User: The target is a bacterial addiction module toxin of the HicA family: MSRLPRGLPAKKVVRALARAGFYVRRRRGGSHMILRRDQPYAQVVVPDHRSLDTGTLDNILEGAGLTIDQFLDLL

The starting design is an 86-residue minibinder: MSGLSKEQLIDIIFEINNKVMVNLPPEVRQEYGEEFDRLTDRMLDAEDNGDDDESFSLAYEEIKTFFNEELGVDFEEAVRIEAAKQ

The predicted pose of the binder on its target:
Amino acid sequence: MSRLPRGLPAKKVVRALARAGFYVRRRRGGSHMILRRDQPYAQVVVPDHRSLDTGTLDNILEGAGLTIDQFLDLL
Amino acid sequence: MSGLSKEQLIDIIFEINNKVMVNLPPEVRQEYGEEFDRLTDRMLDAEDNGDDDESFSLAYEEIKTFFNEELGVDFEEAVRIEAAKQ
């Protein structure tokens, strides 16, 4: 069973990623944010939704190179 | 393009990039990451500006060539794998 939080708003995910060095590089339309970390390079897409499913969150963390424990510590 | 919407293709392209890049050495990752950003910005610009489908398709083909030829990834197989998860 995944220990990923269910239904997190995108803003909380973006804040946690910012603490790991990510910033919003570009918005894709009005619905997605593209976040980049320069060193080491990583780029993830976060849907700008008030509730993110755990599958989406899992993909974001994989792309960010973060374990679930690291992510939880940054919330 | 394989029955996928432009939105689905864009999502899949970023997922493939994430999986490829995390396994590269940092300095190599930086150079390829910058190229990926340039190529996808062209595709995203075509989408955002409402350009015709050919403009989007040309950008997509450049991204396919980038993965296939520069990164040695079987891009169309990677797309099929990611699409099956949707």

Where do they meet?

Advisor: The binder's first two helices lie across target strands carrying Arg25, Arg26, Ile34, Arg36, Gln43 and Val45, the neighboring loops, and a helix bearing Asn59 and Glu62. All structures and binding effects here are inferred by computation, not observed. Each design is compared with the template, the best binder so far, and mutations always refer to the binder.

User: What does Val22Ile do?

Advisor: Val22, in helix 1, only grazes the target's Glu62 and Gly63. The design ranks level with the template, which stays. Isoleucine just brushes Glu62, so its extra methyl group seems to find little use.

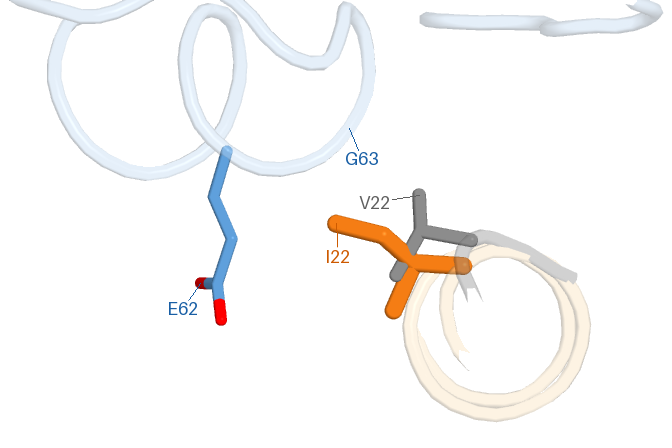
Val22Ile near target Glu62 and Gly63, with the old side chain gray, the new one orange and target residues blue. These views use one predicted model apiece and draw its polar contacts as dashes; only those that persist from model to model count as bonds in the text.

User: And Asp41Trp?

Advisor: Asp41, in helix 2, forms salt bridges with the target's Arg25 and Arg26. The mutant is a poorer predicted binder and is dropped. It has no reliable pose to inspect, but trading a carboxylate for a bulky ring probably sacrifices a good match to those arginines.

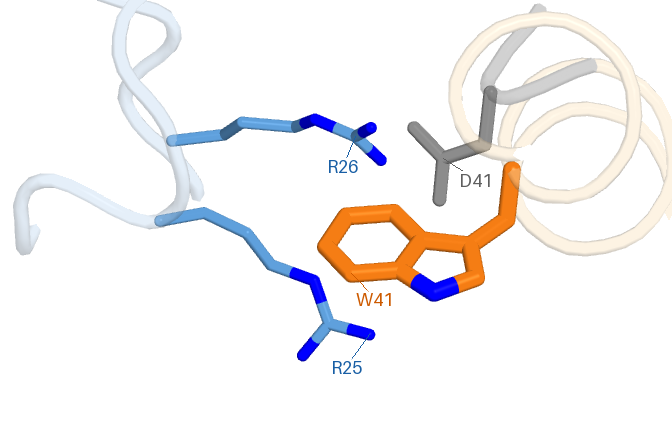
Asp41Trp with target Arg25 and Arg26.

User: What about Gly33Asp/Asp48Glu?

Advisor: Both sit in helix 2. Gly33 hardly reaches the target's Tyr41, while Asp48 pairs with its Arg26. Together the mutations bring a large predicted gain, and this design becomes the template.

Asp33 forms a salt bridge with the target's Arg36, hydrogen bonds to Tyr41 and Gln43, and rests against Tyr41. Glu48 keeps the Arg26 bridge, packs against Ser31 and hydrogen bonds to His32, including its backbone. The binder shifts, and its Glu7, Ile10 and Asp11 lose contact with the target's Arg28. Anchoring helix 2 at two distant points may explain the gain, though neither mutation can be credited alone.

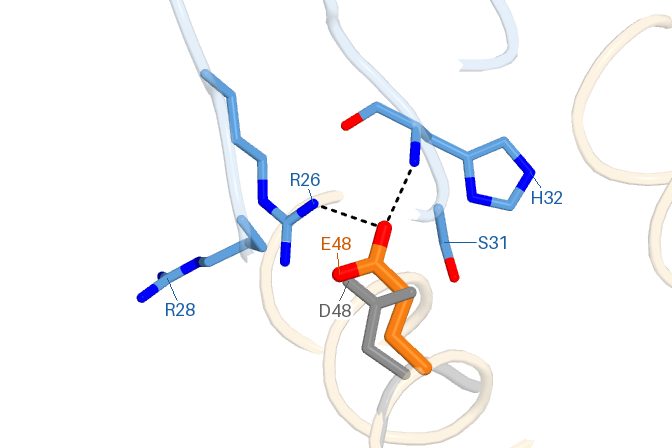
Asp48Glu with target Arg26, Arg28, Ser31 and His32, the old binder overlaid on the new pose.

User: How does Asp11Gln/Asp37Asn/Glu47Phe fare?

Advisor: Asp11, in helix 1, skims the target's Val45. In helix 2, Asp37 bridges the target's Arg25 and Arg36 and hydrogen bonds to Gln43, while Glu47 has only marginal contact with His32. The design ranks higher, and all three mutations carry forward.

Gln11 hydrogen bonds to the target's Val45 backbone, and Phe47 packs against His32. Asn37 gives up the salt bridges but hydrogen bonds to Arg25 and Gln43. Replacing two underused acids with groups that engage the target plausibly helps, but the individual contributions are unresolved.

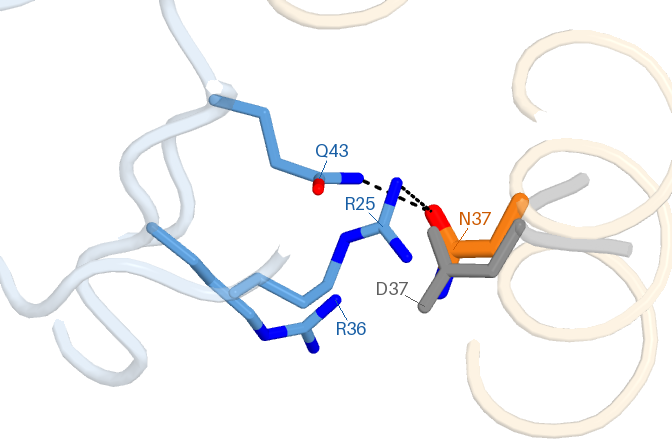
Asp37Asn with target Arg25, Arg36 and Gln43.

User: What happens with Leu44Tyr?

Advisor: Leu44, in helix 2, nestles against the target's Arg26, His32 and Ile34. The mutation is predicted to destabilize the complex greatly and is not kept. Tyrosine lies against Arg28 instead, and the binder moves, separating its Glu7 from the target's His32 and its Ile10 from Val45. The ring is probably too large for the space leucine fills.

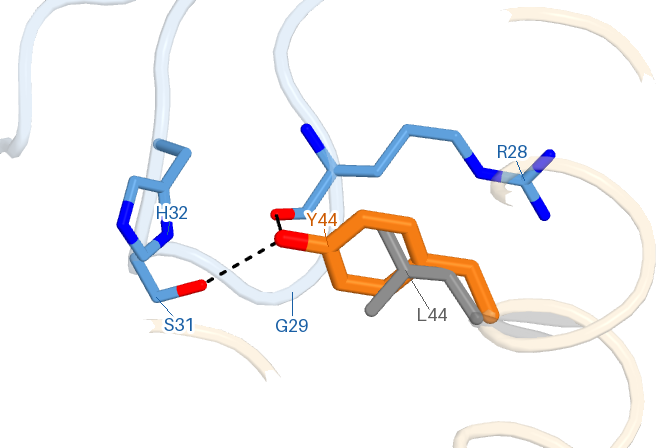
Leu44Tyr with target Arg28, Gly29, Ser31 and His32, the old binder overlaid on the new pose.

User: And Glu48Gln?

Advisor: Glu48 pairs with the target's Arg26, packs against Gly29 and Ser31, and hydrogen bonds to Ser31 and the His32 backbone. The result is a large predicted loss, so glutamate stays. In a shifted pose, glutamine replaces that network with a hydrogen bond to Arg28. The side chains are nearly the same size, which suggests that this loop needs the carboxylate's charge and its ability to accept hydrogen bonds at both oxygens.

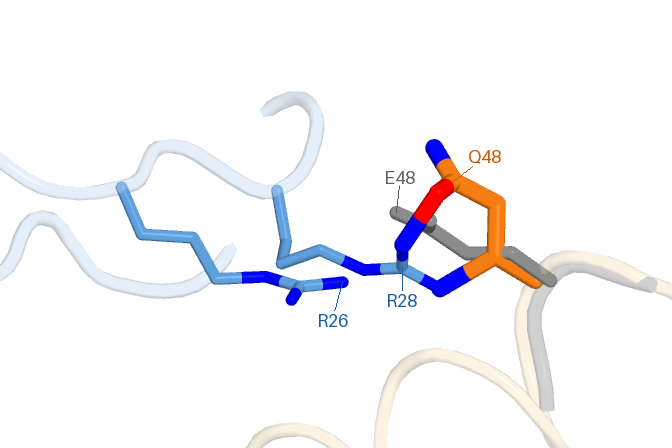
Glu48Gln with target Arg26 and Arg28, the old binder overlaid on the new pose.

User: What does Pro26Asp change?

Advisor: Pro26, in helix 2, has no lasting contact with the target. Predicted binding is essentially unchanged, as is the template. Aspartate makes no stable contact either, so the position appears to lie outside the interface.

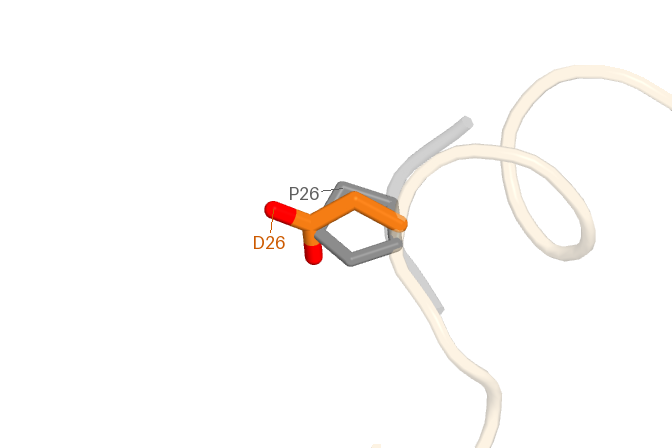
Pro26Asp, with no target residue near enough to draw.

User: How about Leu44Ala/Glu48Ile?

Advisor: Leu44 lies against the target's Arg26, His32 and Ile34, and Glu48 holds Arg26 and the loop around Ser31. This is a much poorer predicted binder and is set aside. Ala44 no longer reaches the target, and Ile48 only grazes Ser31. Lost packing and lost polar bonds could both contribute.

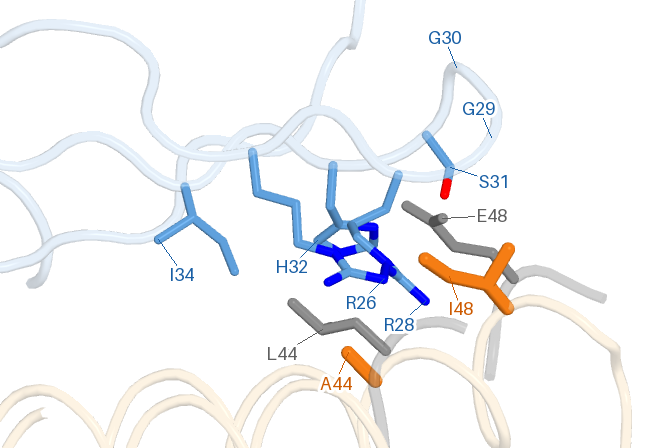
Leu44Ala/Glu48Ile with target Arg26, Ser31, His32 and Ile34.

User: And Asp33Glu?

Advisor: Asp33 bridges the target's Arg36 and hydrogen bonds to Tyr41 and Gln43. The design ranks about the same, so aspartate remains. Glutamate loses those hydrogen bonds but keeps the salt bridge and the packing against Tyr41, which may be what matters most here.

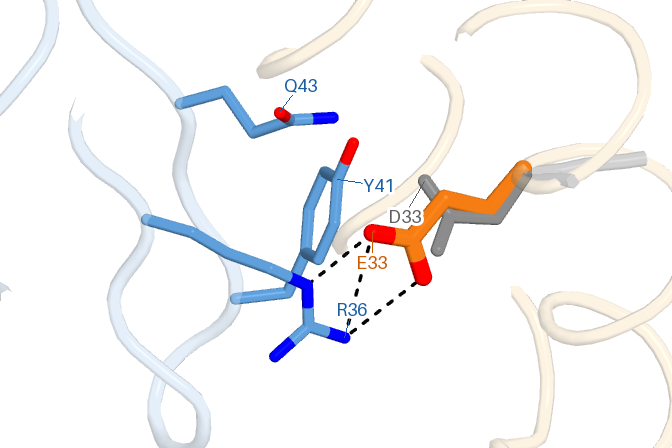
Asp33Glu with target Arg36, Tyr41 and Gln43.

User: What comes of Asn18Lys/Arg29Ile?

Advisor: Asn18, in helix 1, touches the target's Ala42 and hydrogen bonds to the Gln43 backbone. Arg29, in helix 2, leans on the target's Tyr41. The pair ranks far lower and is discarded. Lys18 reaches instead to the target's Gly63 and the Glu62 backbone, while Ile29 makes no persistent contact. A short amide may suit the target's strand better than a long lysine, but either mutation could be responsible.

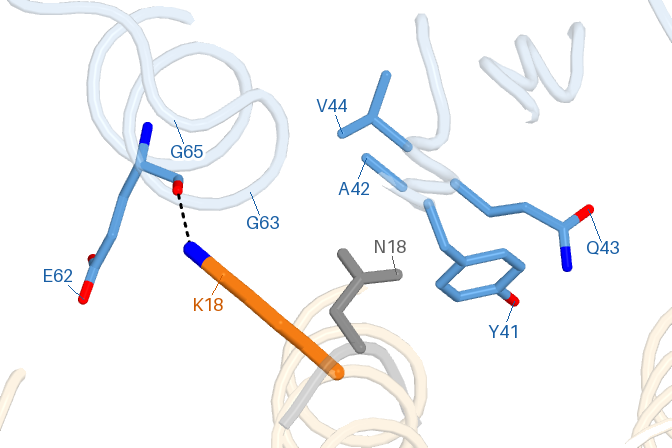
Asn18Lys with target Ala42, Gln43, Glu62 and Gly63.

User: What about Asn37Trp?

Advisor: Asn37 packs against the target's Arg25 and hydrogen bonds to it and to Gln43. The mutation gives a predicted loss, leaving the template in place. Tryptophan still touches Arg25 but makes neither hydrogen bond. The binder's Asp41 also loses its bridge to Arg25, although Asp33 gains one. A large ring likely disturbs this polar cluster.

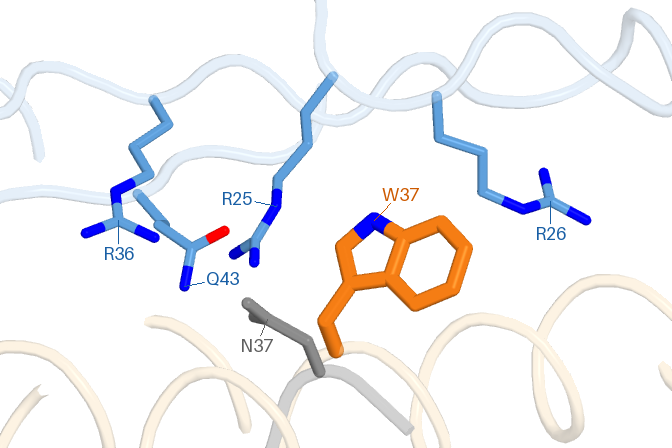
Asn37Trp with target Arg25, Arg26, Arg36 and Gln43.

User: And Gln11Ser/Arg29Gln?

Advisor: Gln11 hydrogen bonds to the target's Val45 backbone, and Arg29 rests on its Tyr41. The combination is predicted to destabilize the complex severely and is not adopted. The pose shifts, leaving Ser11 just brushing the target's His32 and Gln29 scarcely meeting Tyr41. Serine may be too short for the backbone bond, though its effect cannot be separated from that of Gln29.

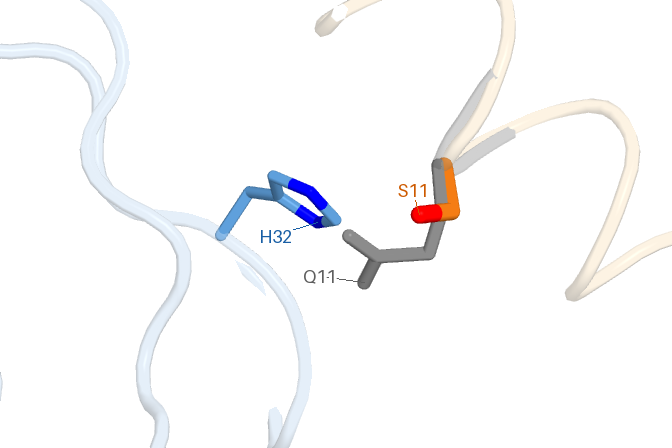
Gln11Ser with target His32, the old binder overlaid on the new pose.

User: What does Glu15Ile do?

Advisor: Glu15, in helix 1, sits near the target's Glu62, another negative charge. The mutant is a better predicted binder and becomes the template. Isoleucine packs against the target's Asn59 and Glu62, probably replacing repulsion with useful contact. The binder's Arg29 lets go of the target's Tyr41, which hints that this contact is dispensable.

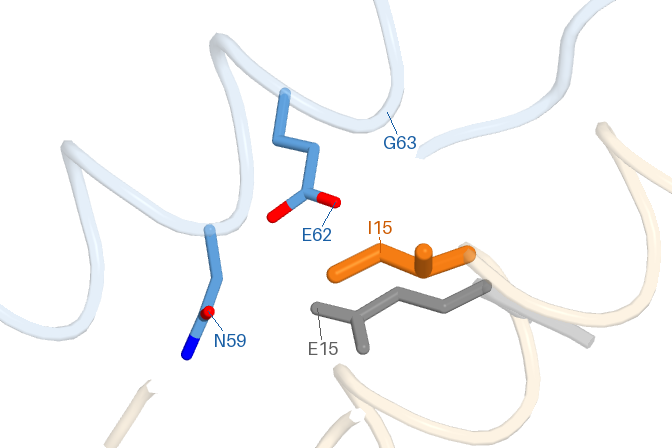
Glu15Ile with target Asn59, Glu62 and Gly63.

User: How does Asp33Glu behave on this template?

Advisor: Asp33 still engages the target's Arg36, Tyr41 and Gln43. There is no clear predicted gain or loss, and the template stands. Glutamate again keeps the salt bridge and packing without the hydrogen bonds, so either acid seems to serve.

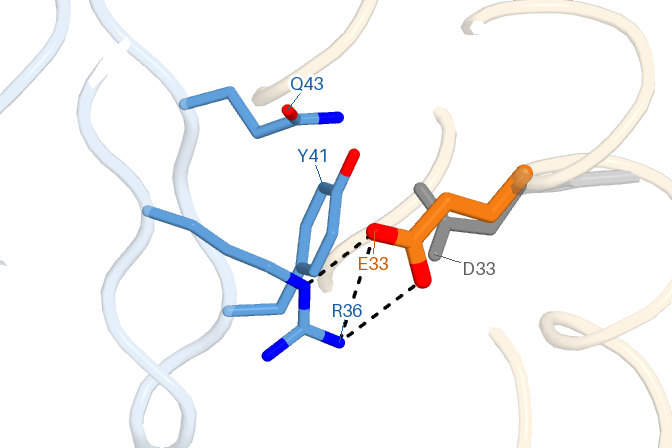
Asp33Glu beside target Arg36, Tyr41 and Gln43.

User: And Phe14Arg/Asn17Ile/Asp33Val?

Advisor: In helix 1, Phe14 covers the target's Ile34, Gln43 and Val45, and Asn17 hydrogen bonds to its Tyr41. Asp33 engages Arg36, Tyr41 and Gln43. The design ranks far lower and is dropped. No dependable pose emerges, so the cause is uncertain. It may suffer both from placing a charge against a hydrophobic patch and from removing polar partners of the target's Tyr41 and Arg36.

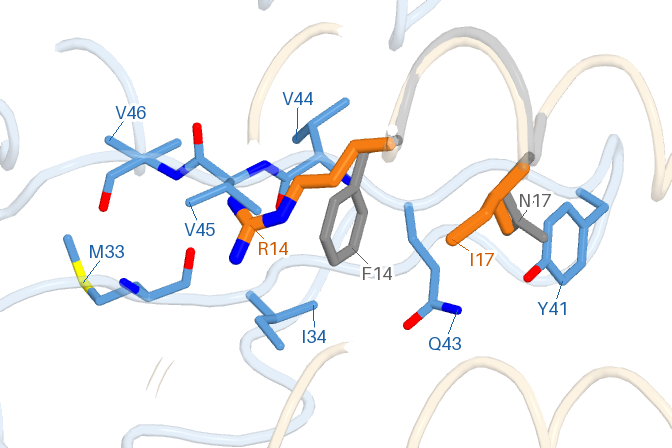
Phe14Arg and Asn17Ile with target Ile34, Tyr41, Gln43 and Val45, the variant overlaid on the earlier pose.

User: What about Val22Asn?

Advisor: Val22 now packs against the target's Tyr41. The design ranks on a par with the template, and valine stays. Asparagine hydrogen bonds to the Tyr41 backbone, apparently exchanging one modest contact for another.

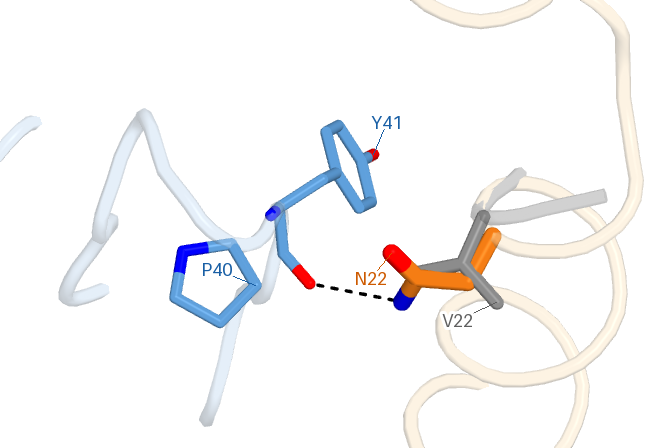
Val22Asn with target Pro40 and Tyr41.

User: Which design is best overall?

Advisor: The one carrying Asp11Gln/Glu15Ile/Gly33Asp/Asp37Asn/Glu47Phe/Asp48Glu. It is a far better predicted binder than the starting design, with a confidently modelled interface.

Its sequence is: MSGLSKEQLIQIIFIINNKVMVNLPPEVRQEYDEEFNRLTDRMLDAFENGDDDESFSLAYEEIKTFFNEELGVDFEEAVRIEAAKQ

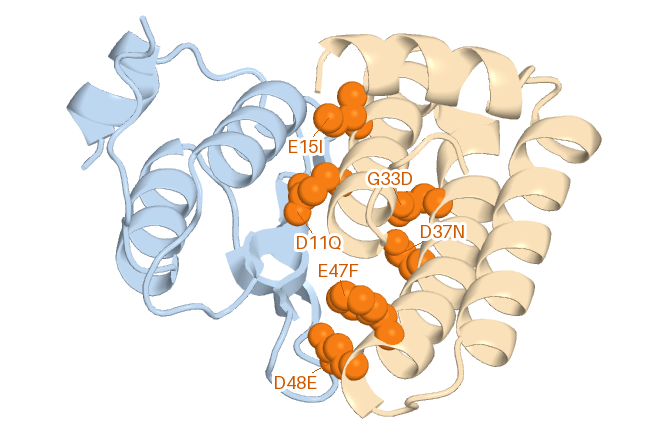
The final complex, with the target pale blue, the binder pale orange and side chains that differ from the start as orange spheres.

User: What does this target want from a binder?

Advisor: The predictions favor acids along helix 2, facing the target's arginine-rich surface: aspartate or glutamate at binder position 33 for Arg36, and aspartate at 41 for Arg25. At 48 they strongly favor glutamate, which grips the target's Ser31 and His32 in the final model. Between these, binder position 37 suits a small polar residue and 44 suits leucine, set against the target's His32 and Ile34. Phe47 adds packing on His32, though its separate value is unknown.

On helix 1, the predictions favor isoleucine at 15, against the target's Asn59 and Glu62. The best design also has Phe14 over the target's Ile34 and Val45, Asn17 bonded to Tyr41, and the amides of Gln11 and Asn18 bonded to the target's backbone. These are supported by their contacts and by combined mutations only. Binder positions 22 and 26 tolerate the substitutions tried.

The predictions argue against bulky aromatic rings at binder positions 37, 41 and 44, a neutral side chain at 48, and a negative charge at 15 beside the target's Glu62.